# Shaping an antibody against a Hyphomicrobiales DNA-binding protein

The surface this antibody covers is a helix bearing both charged and hydrophobic side chains, together with the loop after it and part of a second helix and its tail. It belongs to a DNA-binding protein from Hyphomicrobiales. Every structure and outcome here is computed, and none has been measured in a laboratory.

Target sequence: MSETQKLLREIEEFVRVSPMSETTFGRKAVNDGKLVPRLRAGGSVTLEKAADIRRFIAANAATVAGHSPAVSANRDAEITGGAA

Starting antibody variable domains: VH: EVQLVESGGGLVQPGGSLRLSCAASGFTDGISDAHWVRQAPGKGLEWVAYINVKYGFIYYADSVKGRFTISADTSKNTAYLQMNSLRAEDTAVYYCARDIYVDGIPLHGFAYWGQGTLVTVSS VL: DIQMTQSPSSLSASVGDRVTITCRASQSIDNYLAWYQQKPGKAPKLLIYSATSLQSGVPSRFSGSRSGTDFTLTISSLQPEDFATYYCQQGLRPPYTFGQGTKVEIK

The two are predicted to dock like this:
Amino acid sequence: MSETQKLLREIEEFVRVSPMSETTFGRKAVNDGKLVPRLRAGGSVTLEKAADIRRFIAANAATVAGHSPAVSANRDAEITGGAA
Amino acid sequence: EVQLVESGGGLVQPGGSLRLSCAASGFTDGISDAHWVRQAPGKGLEWVAYINVKYGFIYYADSVKGRFTISADTSKNTAYLQMNSLRAEDTAVYYCARDIYVDGIPLHGFAYWGQGTLVTVSS
Amino acid sequence: DIQMTQSPSSLSASVGDRVTITCRASQSIDNYLAWYQQKPGKAPKLLIYSATSLQSGVPSRFSGSRSGTDFTLTISSLQPEDFATYYCQQGLRPPYTFGQGTKVEIK
Repeated sequence: MSETQKLLREIEEFVRVSPMSETTFGRKAVNDGKLVPRLRAGGSVTLEKAADIRRFIAANAATVAGHSPAVSANRDAEITGGAA
Repeated sequence: EVQLVESGGGLVQPGGSLRLSCAASGFTDGISDAHWVRQAPGKGLEWVAYINVKYGFIYYADSVKGRFTISADTSKNTAYLQMNSLRAEDTAVYYCARDIYVDGIPLHGFAYWGQGTLVTVSS
Repeated sequence: DIQMTQSPSSLSASVGDRVTITCRASQSIDNYLAWYQQKPGKAPKLLIYSATSLQSGVPSRFSGSRSGTDFTLTISSLQPEDFATYYCQQGLRPPYTFGQGTKVEIK
């Protein structure tokens, strides 16, 4: 699997479980709301942008270690692909 | 080979508390996700809560928000449901369940289920 | 929240019959739709995921289809072991709601 395909899998997994849409993810991570569709179509990103994307994922994830109180990811999905 | 086992159900008075456990075995990822689904006697299925351990996201049904807390202990491969301020309408069999994954992406369709633990909330 | 409206609530059928159960989502769920079978006293069993994909170990007489927000579970030739309650469930976003169920009974 290419480095770009590995990155796309990481993004898709994160978005799938987060309250954030693909468009919002791209806009907030790298100021590109079409990031995810472009990667699926065979596009690529610079190493700098790949690092920015991974930092964004890390910053927006919570650590669930053992029996910890939940960290809310209850962000409003203000702009989802299909929902108003 | 893979198995989910719920425990901790029982009889409790209204306003009481119980903690349910869901022990996972045989999964290569341990307890990386868990859902709780309940079924009142003679009724349909109701989704209750979800935890994604990798990214730390947690979601609840509106009927249980503020009363129930889902958590996980990865060292014990066990998920938990802490149920507080219990009501008669919480009486149900509680199942833990885990997602099906396709190409590493969870579909939130449940390929793995435990056999359930009964919670009865009654005076 | 996404409502899942399942119909019929019950049906009677004979062995060998073709059985169709429908489920409608209140808004688009793409193909994040699962079907389950549940027998009395047992946990649900996954039959279909992604609206049309057959779960491993499930007989090929079960199939799923989608038309927009309308989803169908079909049993092409009902067998004695298929008398059970069937549920649909959306997996797009929480709460991951179920339909109310369809009980399939022997005629």

Numbering is sequential along each chain. Antibody residues are marked heavy or light, and all others are the target's. Each mutant is made from, and compared with, the best design so far.

## The rim of the interface

What comes of heavy p.Ser32Asn + light p.Arg93Ser, when neither old residue keeps a contact with the target?

Prediction: The effect is positive, and both swaps are kept. Neither new residue holds a contact either. The pose shifts, but the contacts do not explain the gain.

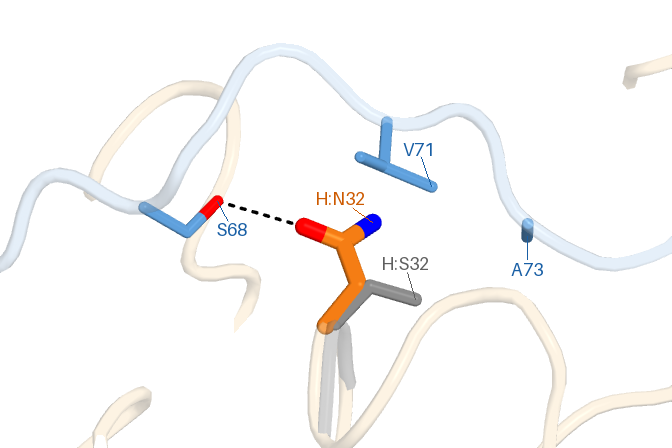
Heavy p.Ser32Asn, with the old side chain gray, the new one orange, and target Ser68, Val71 and Ala73 blue. Only one of the repeated predictions is pictured each time, with dashes for its possible hydrogen bonds; only those that persist from model to model count as bonds in the text.

## Heavy CDR2 and the light-chain loops

Heavy Asn52 rests against target Val17. Heavy Tyr55 hydrogen-bonds to Glu13 and nestles among Phe14, Val17 and Ile57, while light Pro94 has no regular partner. How does heavy p.Asn52His + heavy p.Tyr55Phe + light p.Pro94Lys fare?

Prediction: The effect is strongly negative. Heavy His52 takes over the hydrogen bond to Glu13, heavy Phe55 fills the same hydrophobic site, and light Lys94 grazes Val17. However, target Arg16 loses its contacts with heavy Ile105 and the light Leu92 backbone. Removing a rigid proline may loosen light CDR3, though that swap is not tested alone.

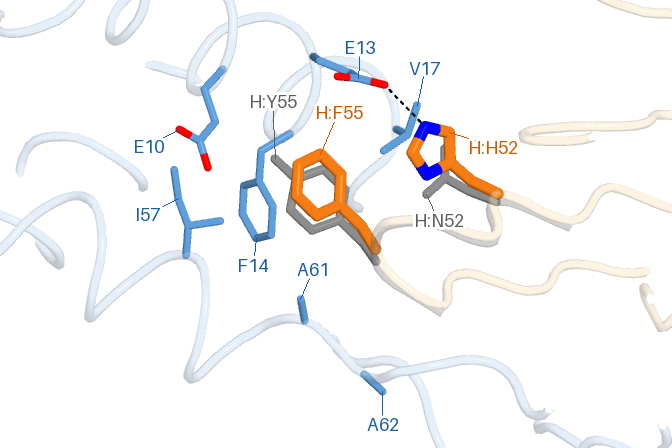
Heavy p.Asn52His + heavy p.Tyr55Phe with target Glu13, Phe14, Val17 and Ile57.

Heavy Lys54 forms a salt bridge with target Glu13, the heavy Gly104 backbone bonds to Asp76, light Tyr32 lies against Arg16, and light Gln55 is unengaged. What follows from heavy p.Lys54Tyr + heavy p.Gly104Tyr + light p.Tyr32Gln + light p.Gln55Met?

Prediction: A large negative effect, with no reliable placement of the antibody and so no new contacts to read. Losing a charge pair or crowding a glycine position could each contribute.

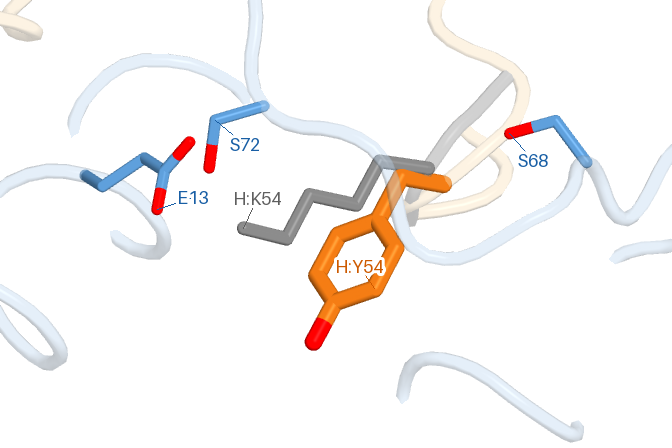
Heavy p.Lys54Tyr, overlaid on the earlier pose, with target Glu13, Ser68 and Ser72.

Heavy Asp29 meets target Ala73, heavy Gly56 brushes Val64, light Tyr32 flanks Arg16, and light Ser56 has no lasting contact. What about heavy p.Asp29Glu + heavy p.Gly56Glu + light p.Tyr32Phe + light p.Ser56Thr?

Prediction: The effect is sharply negative, and the pose becomes uncertain. Three swaps are conservative, so suspicion falls on the bulk and charge replacing heavy Gly56, without proof.

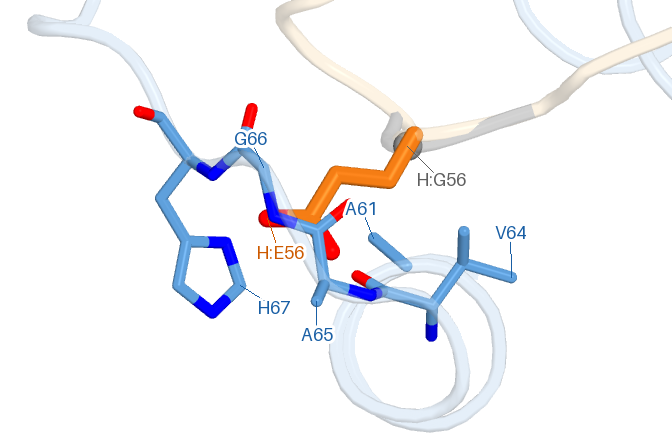
Heavy p.Gly56Glu, overlaid on the earlier pose, with target Ala61, Val64 and His67.

Heavy Asn52 and heavy Tyr55 still cover target Val17, with the tyrosine bonded to Glu13. Heavy His108 hydrogen-bonds to the backbone of Arg16, and light Gly91 bonds to that arginine through its own backbone. What does heavy p.Asn52His + heavy p.Tyr55Phe + heavy p.His108Gln + light p.Gly91Asn do?

Prediction: Its effect is positive, and all four swaps carry forward. Heavy His52 bonds to Glu13, plausibly making the tyrosine hydroxyl dispensable, while heavy Phe55 preserves the ring packing. Heavy Gln108 lets go of Arg16, but light Asn91 keeps its backbone bond and heavy Leu107 now leans on the arginine. The two CDR2 swaps are therefore tolerable in this company, suggesting that the earlier setback came from light Lys94 or from lacking these partners.

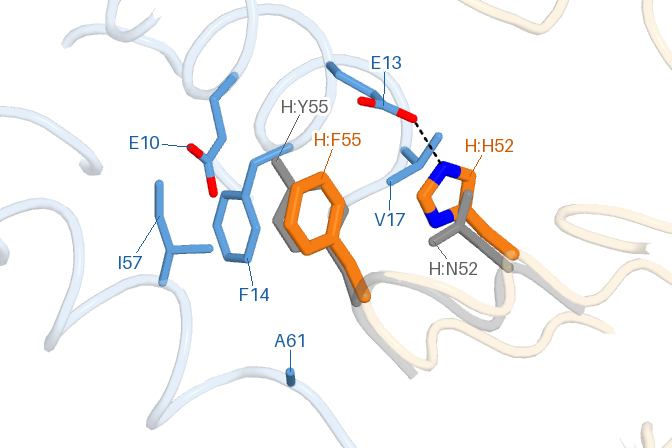
Heavy p.Asn52His + heavy p.Tyr55Phe with target Glu13, Phe14, Val17 and Ala61.

Heavy Phe57 spreads over target Phe14, Val17, Ser18 and Pro19, and heavy Pro106 sits against Glu13 and Arg16. Where does heavy p.Phe57Met + heavy p.Pro106Arg lead?

Prediction: To a strongly negative effect and no dependable pose. Flexible methionine may be a poor substitute for a flat ring, and the new arginine would bring positive charge close to target Arg16.

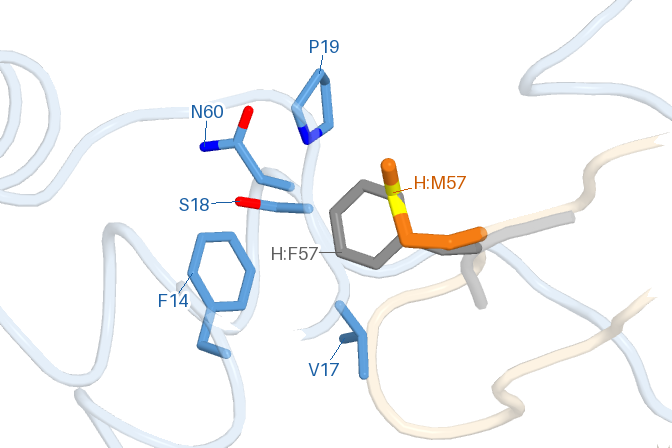
Heavy p.Phe57Met, overlaid on the earlier pose, with target Phe14, Val17, Ser18 and Pro19.

Heavy Tyr50 only skims target Val17, as heavy Gly56 does Ala62 and Val64. What is the result of heavy p.Tyr50Met + heavy p.Gly56Asn?

Prediction: The effect is about neutral, and neither swap is kept. Heavy Met50 makes no lasting contact, and heavy Asn56 brushes Ala62. Heavy Leu107 gains Val17 as heavy Val53 loses Val64, perhaps an even trade.

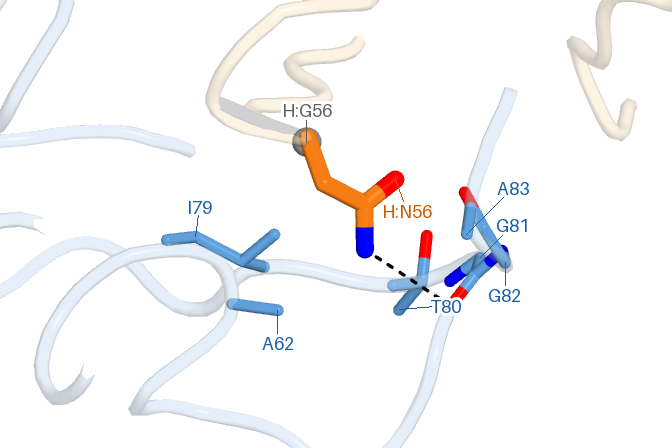
Heavy p.Gly56Asn with target Ala62, Ile79 and Thr80.

## Heavy CDR3 and the helix's charged face

Heavy Asp103 forms a salt bridge with target Arg9, heavy Ile105 lies across Glu12 and Arg16, and heavy Phe110 has no regular target partner. What happens with heavy p.Asp103Glu + heavy p.Ile105Val + heavy p.Phe110Met?

Prediction: A positive effect makes this the best design so far. Heavy Glu103 rests on Arg9 without the salt bridge, heavy Val105 keeps both neighbours, and heavy Met110 stays unengaged. Heavy Leu107 reaches Val17 while heavy Pro106 stops packing against Glu13 and Arg16. The loop may be settling more comfortably, though no single swap can be credited.

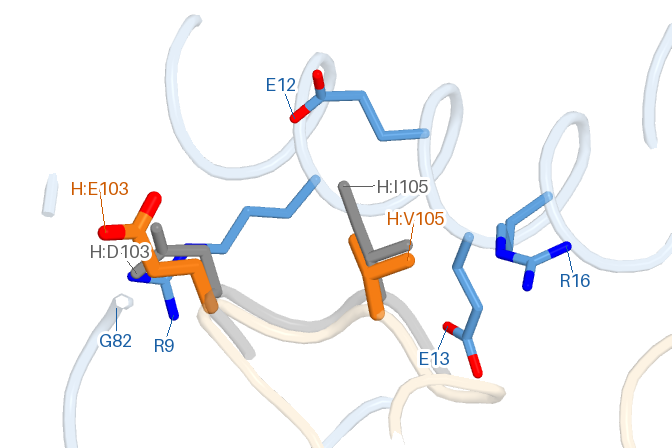
Heavy p.Asp103Glu + heavy p.Ile105Val with target Arg9, Glu12 and Arg16.

Heavy His52 bonds to target Glu13, heavy Glu103 meets Arg9, heavy Met110 is unengaged, and the light Asn91 backbone holds Arg16. What if all four revert, through heavy p.His52Asn + heavy p.Glu103Asp + heavy p.Met110Phe + light p.Asn91Gly?

Prediction: The effect is negative. Heavy Asp103 and light Gly91 retain those contacts, but heavy Asn52 reaches only Val17. Heavy Leu107 leaves Arg16 and Val17 as heavy Pro106 returns to Arg16. The lost Glu13 bond and leucine contacts are the likely costs.

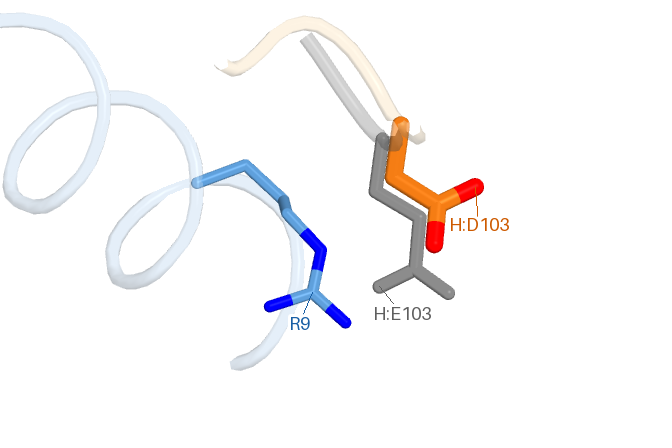
Heavy p.Glu103Asp with target Arg9.

## The hydrophobic patch and its surroundings

Heavy Phe55 sits among target Glu13, Phe14, Val17, Ile57 and Ala61, its backbone bonded to that of Ala62. Heavy Tyr112 touches Asn74 and hydrogen-bonds to Asp76, while light Ser56 lacks a partner. How does heavy p.Phe55Trp + heavy p.Tyr112Trp + light p.Ser56Asp compare?

Prediction: Here the effect is negative. Heavy Trp55 extends to Glu10 but forfeits the Ala62 bond, and neither heavy Trp112 nor light Asp56 holds the target. The larger rings seem to cost hydrogen bonds that extra packing does not repay.

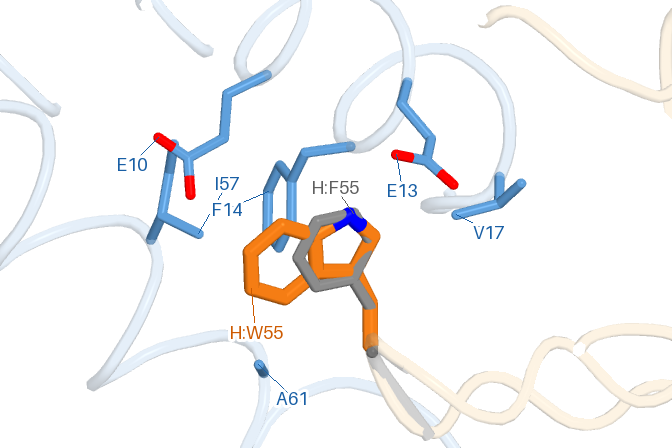
Heavy p.Phe55Trp with target Glu10, Phe14, Val17 and Ile57.

Heavy Tyr50 skims target Val17, whose backbone hydrogen-bonds to heavy Tyr59. Heavy Val102 grazes Ala77 and Gly82, and the light Asn91 backbone bonds to Arg16. What should we expect of heavy p.Tyr50Ser + heavy p.Tyr59Asn + heavy p.Val102Ser + light p.Asn91Gln?

Prediction: The effect is heavily negative, leaving the pose unresolved. Asparagine is probably too short to make the bond of heavy Tyr59, and removing two rings may undermine the loop.

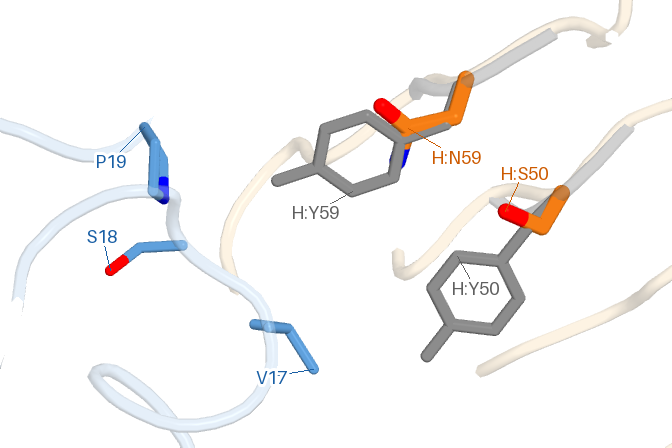
Heavy p.Tyr50Ser + heavy p.Tyr59Asn, overlaid on the earlier pose, with target Val17, Ser18 and Pro19.

With heavy Phe55 against target Phe14, Val17 and Ile57, and the light Leu92 backbone bonded to Arg16, what does heavy p.Phe55Arg + light p.Leu92Phe bring?

Prediction: A large negative effect, and no trustworthy pose. Burying a charge among hydrophobic side chains is a likely penalty, though the bulkier light Phe92 may share the blame.

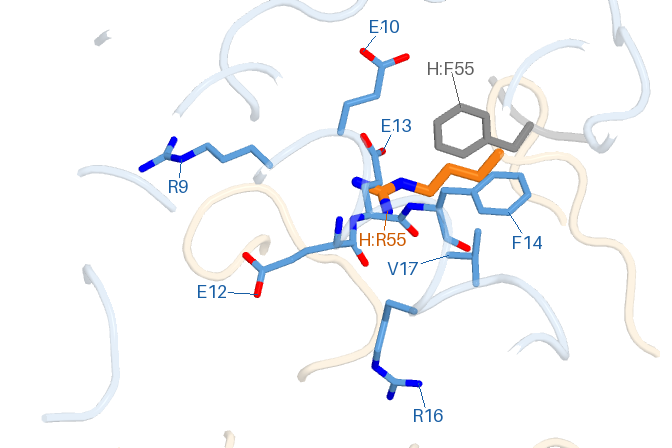
Heavy p.Phe55Arg, overlaid on the earlier pose, with target Glu13, Phe14 and Val17.

## The loops near the target's tail

Heavy Asp29 lightly touches target Val71, and heavy Ile51 has no consistent contact. What comes of heavy p.Asp29Arg + heavy p.Ile51Phe?

Prediction: The effect is essentially neutral, and the mutant is set aside. Although the pose differs, neither new side chain engages the target, suggesting that these positions contribute little directly.

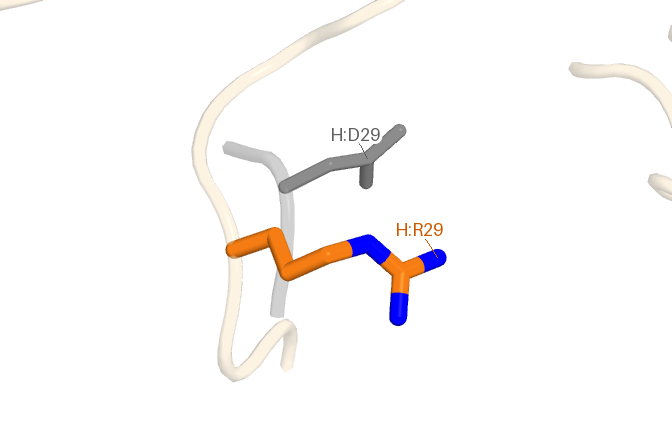
Heavy p.Asp29Arg, with no target residue near enough to draw.

Heavy Asn32 brushes target Glu13, heavy His52 bonds to it, heavy Glu103 meets Arg9, and the light Asn91 backbone holds Arg16. How does heavy p.Asn32Ser + heavy p.His52Asn + heavy p.Glu103Asn + light p.Asn91Gly turn out?

Prediction: Its effect is negative. Heavy Ser32 gains a hydrogen bond to Arg75, and heavy Asn103 adds Glu78 packing and a backbone bond to Asp76. Yet the histidine's Glu13 bond and the heavy Leu107 contacts vanish, as they did when heavy Asn52 and light Gly91 last returned together. Contacts with the tail apparently fail to replace those on the helix.

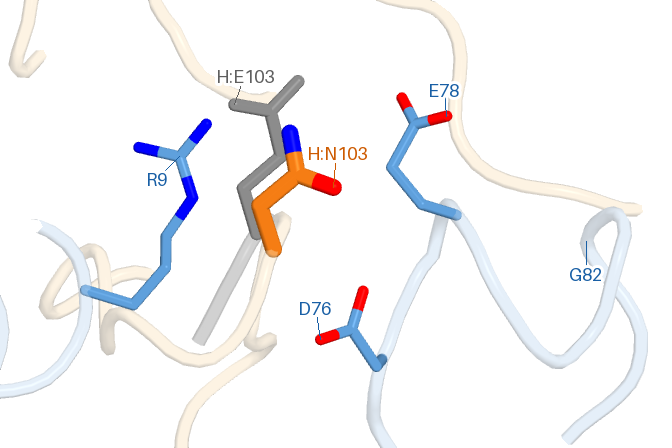
Heavy p.Glu103Asn with target Arg9, Asp76 and Glu78.

Heavy Gly56 grazes target Ala62, heavy Ile100 grazes Thr80, and light Tyr32 lies against Arg16. What follows from heavy p.Gly56Gln + heavy p.Ile100Leu + light p.Tyr32Gly?

Prediction: A roughly neutral effect, so the swaps are not kept. In a different pose, heavy Gln56 meets Ala62 and Thr63, while heavy Leu100 and light Gly32 are unengaged. The new packing may offset the lost ring, or the ring may matter little, so the earlier losses cannot simply be pinned on replacing light Tyr32.

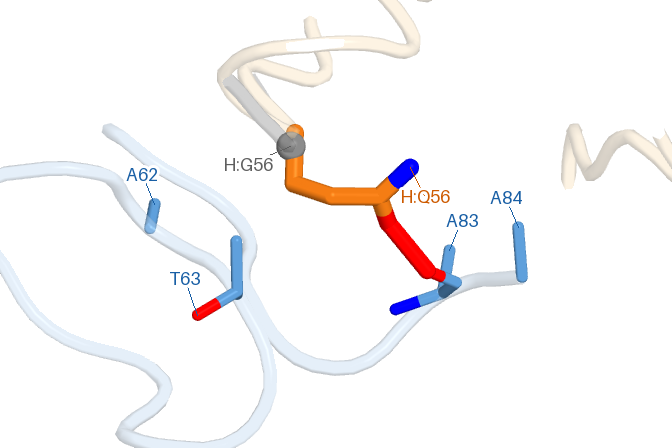
Heavy p.Gly56Gln with target Ala62 and Thr63.

## The whole interface

The best design overall is the one completed by heavy p.Asp103Glu + heavy p.Ile105Val + heavy p.Phe110Met. It also carries heavy p.Ser32Asn + heavy p.Asn52His + heavy p.Tyr55Phe + heavy p.His108Gln + light p.Gly91Asn + light p.Arg93Ser. Relative to the start, the predicted effect is strongly positive, and the interface is modelled with confidence.

Final sequences: VH: EVQLVESGGGLVQPGGSLRLSCAASGFTDGINDAHWVRQAPGKGLEWVAYIHVKFGFIYYADSVKGRFTISADTSKNTAYLQMNSLRAEDTAVYYCARDIYVEGVPLQGMAYWGQGTLVTVSS VL: DIQMTQSPSSLSASVGDRVTITCRASQSIDNYLAWYQQKPGKAPKLLIYSATSLQSGVPSRFSGSRSGTDFTLTISSLQPEDFATYYCQQNLSPPYTFGQGTKVEIK

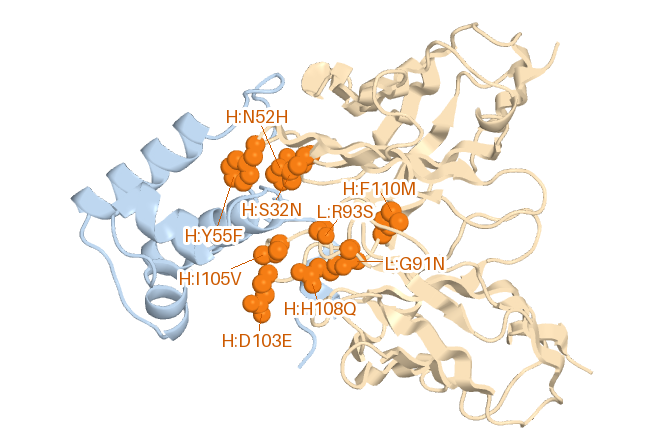
The final complex, with the target pale blue, the antibody pale orange, and side chains changed from the start as orange spheres.

What, then, does this target want? The swaps came in groups, so individual preferences remain inferences. The predictions favor heavy Phe55 and heavy Phe57 over the hydrophobic patch around target Phe14 and Val17, with heavy Tyr59 reaching the Val17 backbone. For target Glu13, they favor a hydrogen bond from heavy His52 and a positive charge from heavy Lys54.

Around target Arg16, they favor aliphatic packing from heavy Val105 and heavy Leu107, plus backbone bonds from light Asn91 and light Leu92, with light Pro94 left in place. They disfavor combinations that put charge or extra bulk at heavy position 55, strip the rings from heavy positions 57 or 59, bring another arginine beside Arg16, or trade contacts on the helix for contacts on the tail.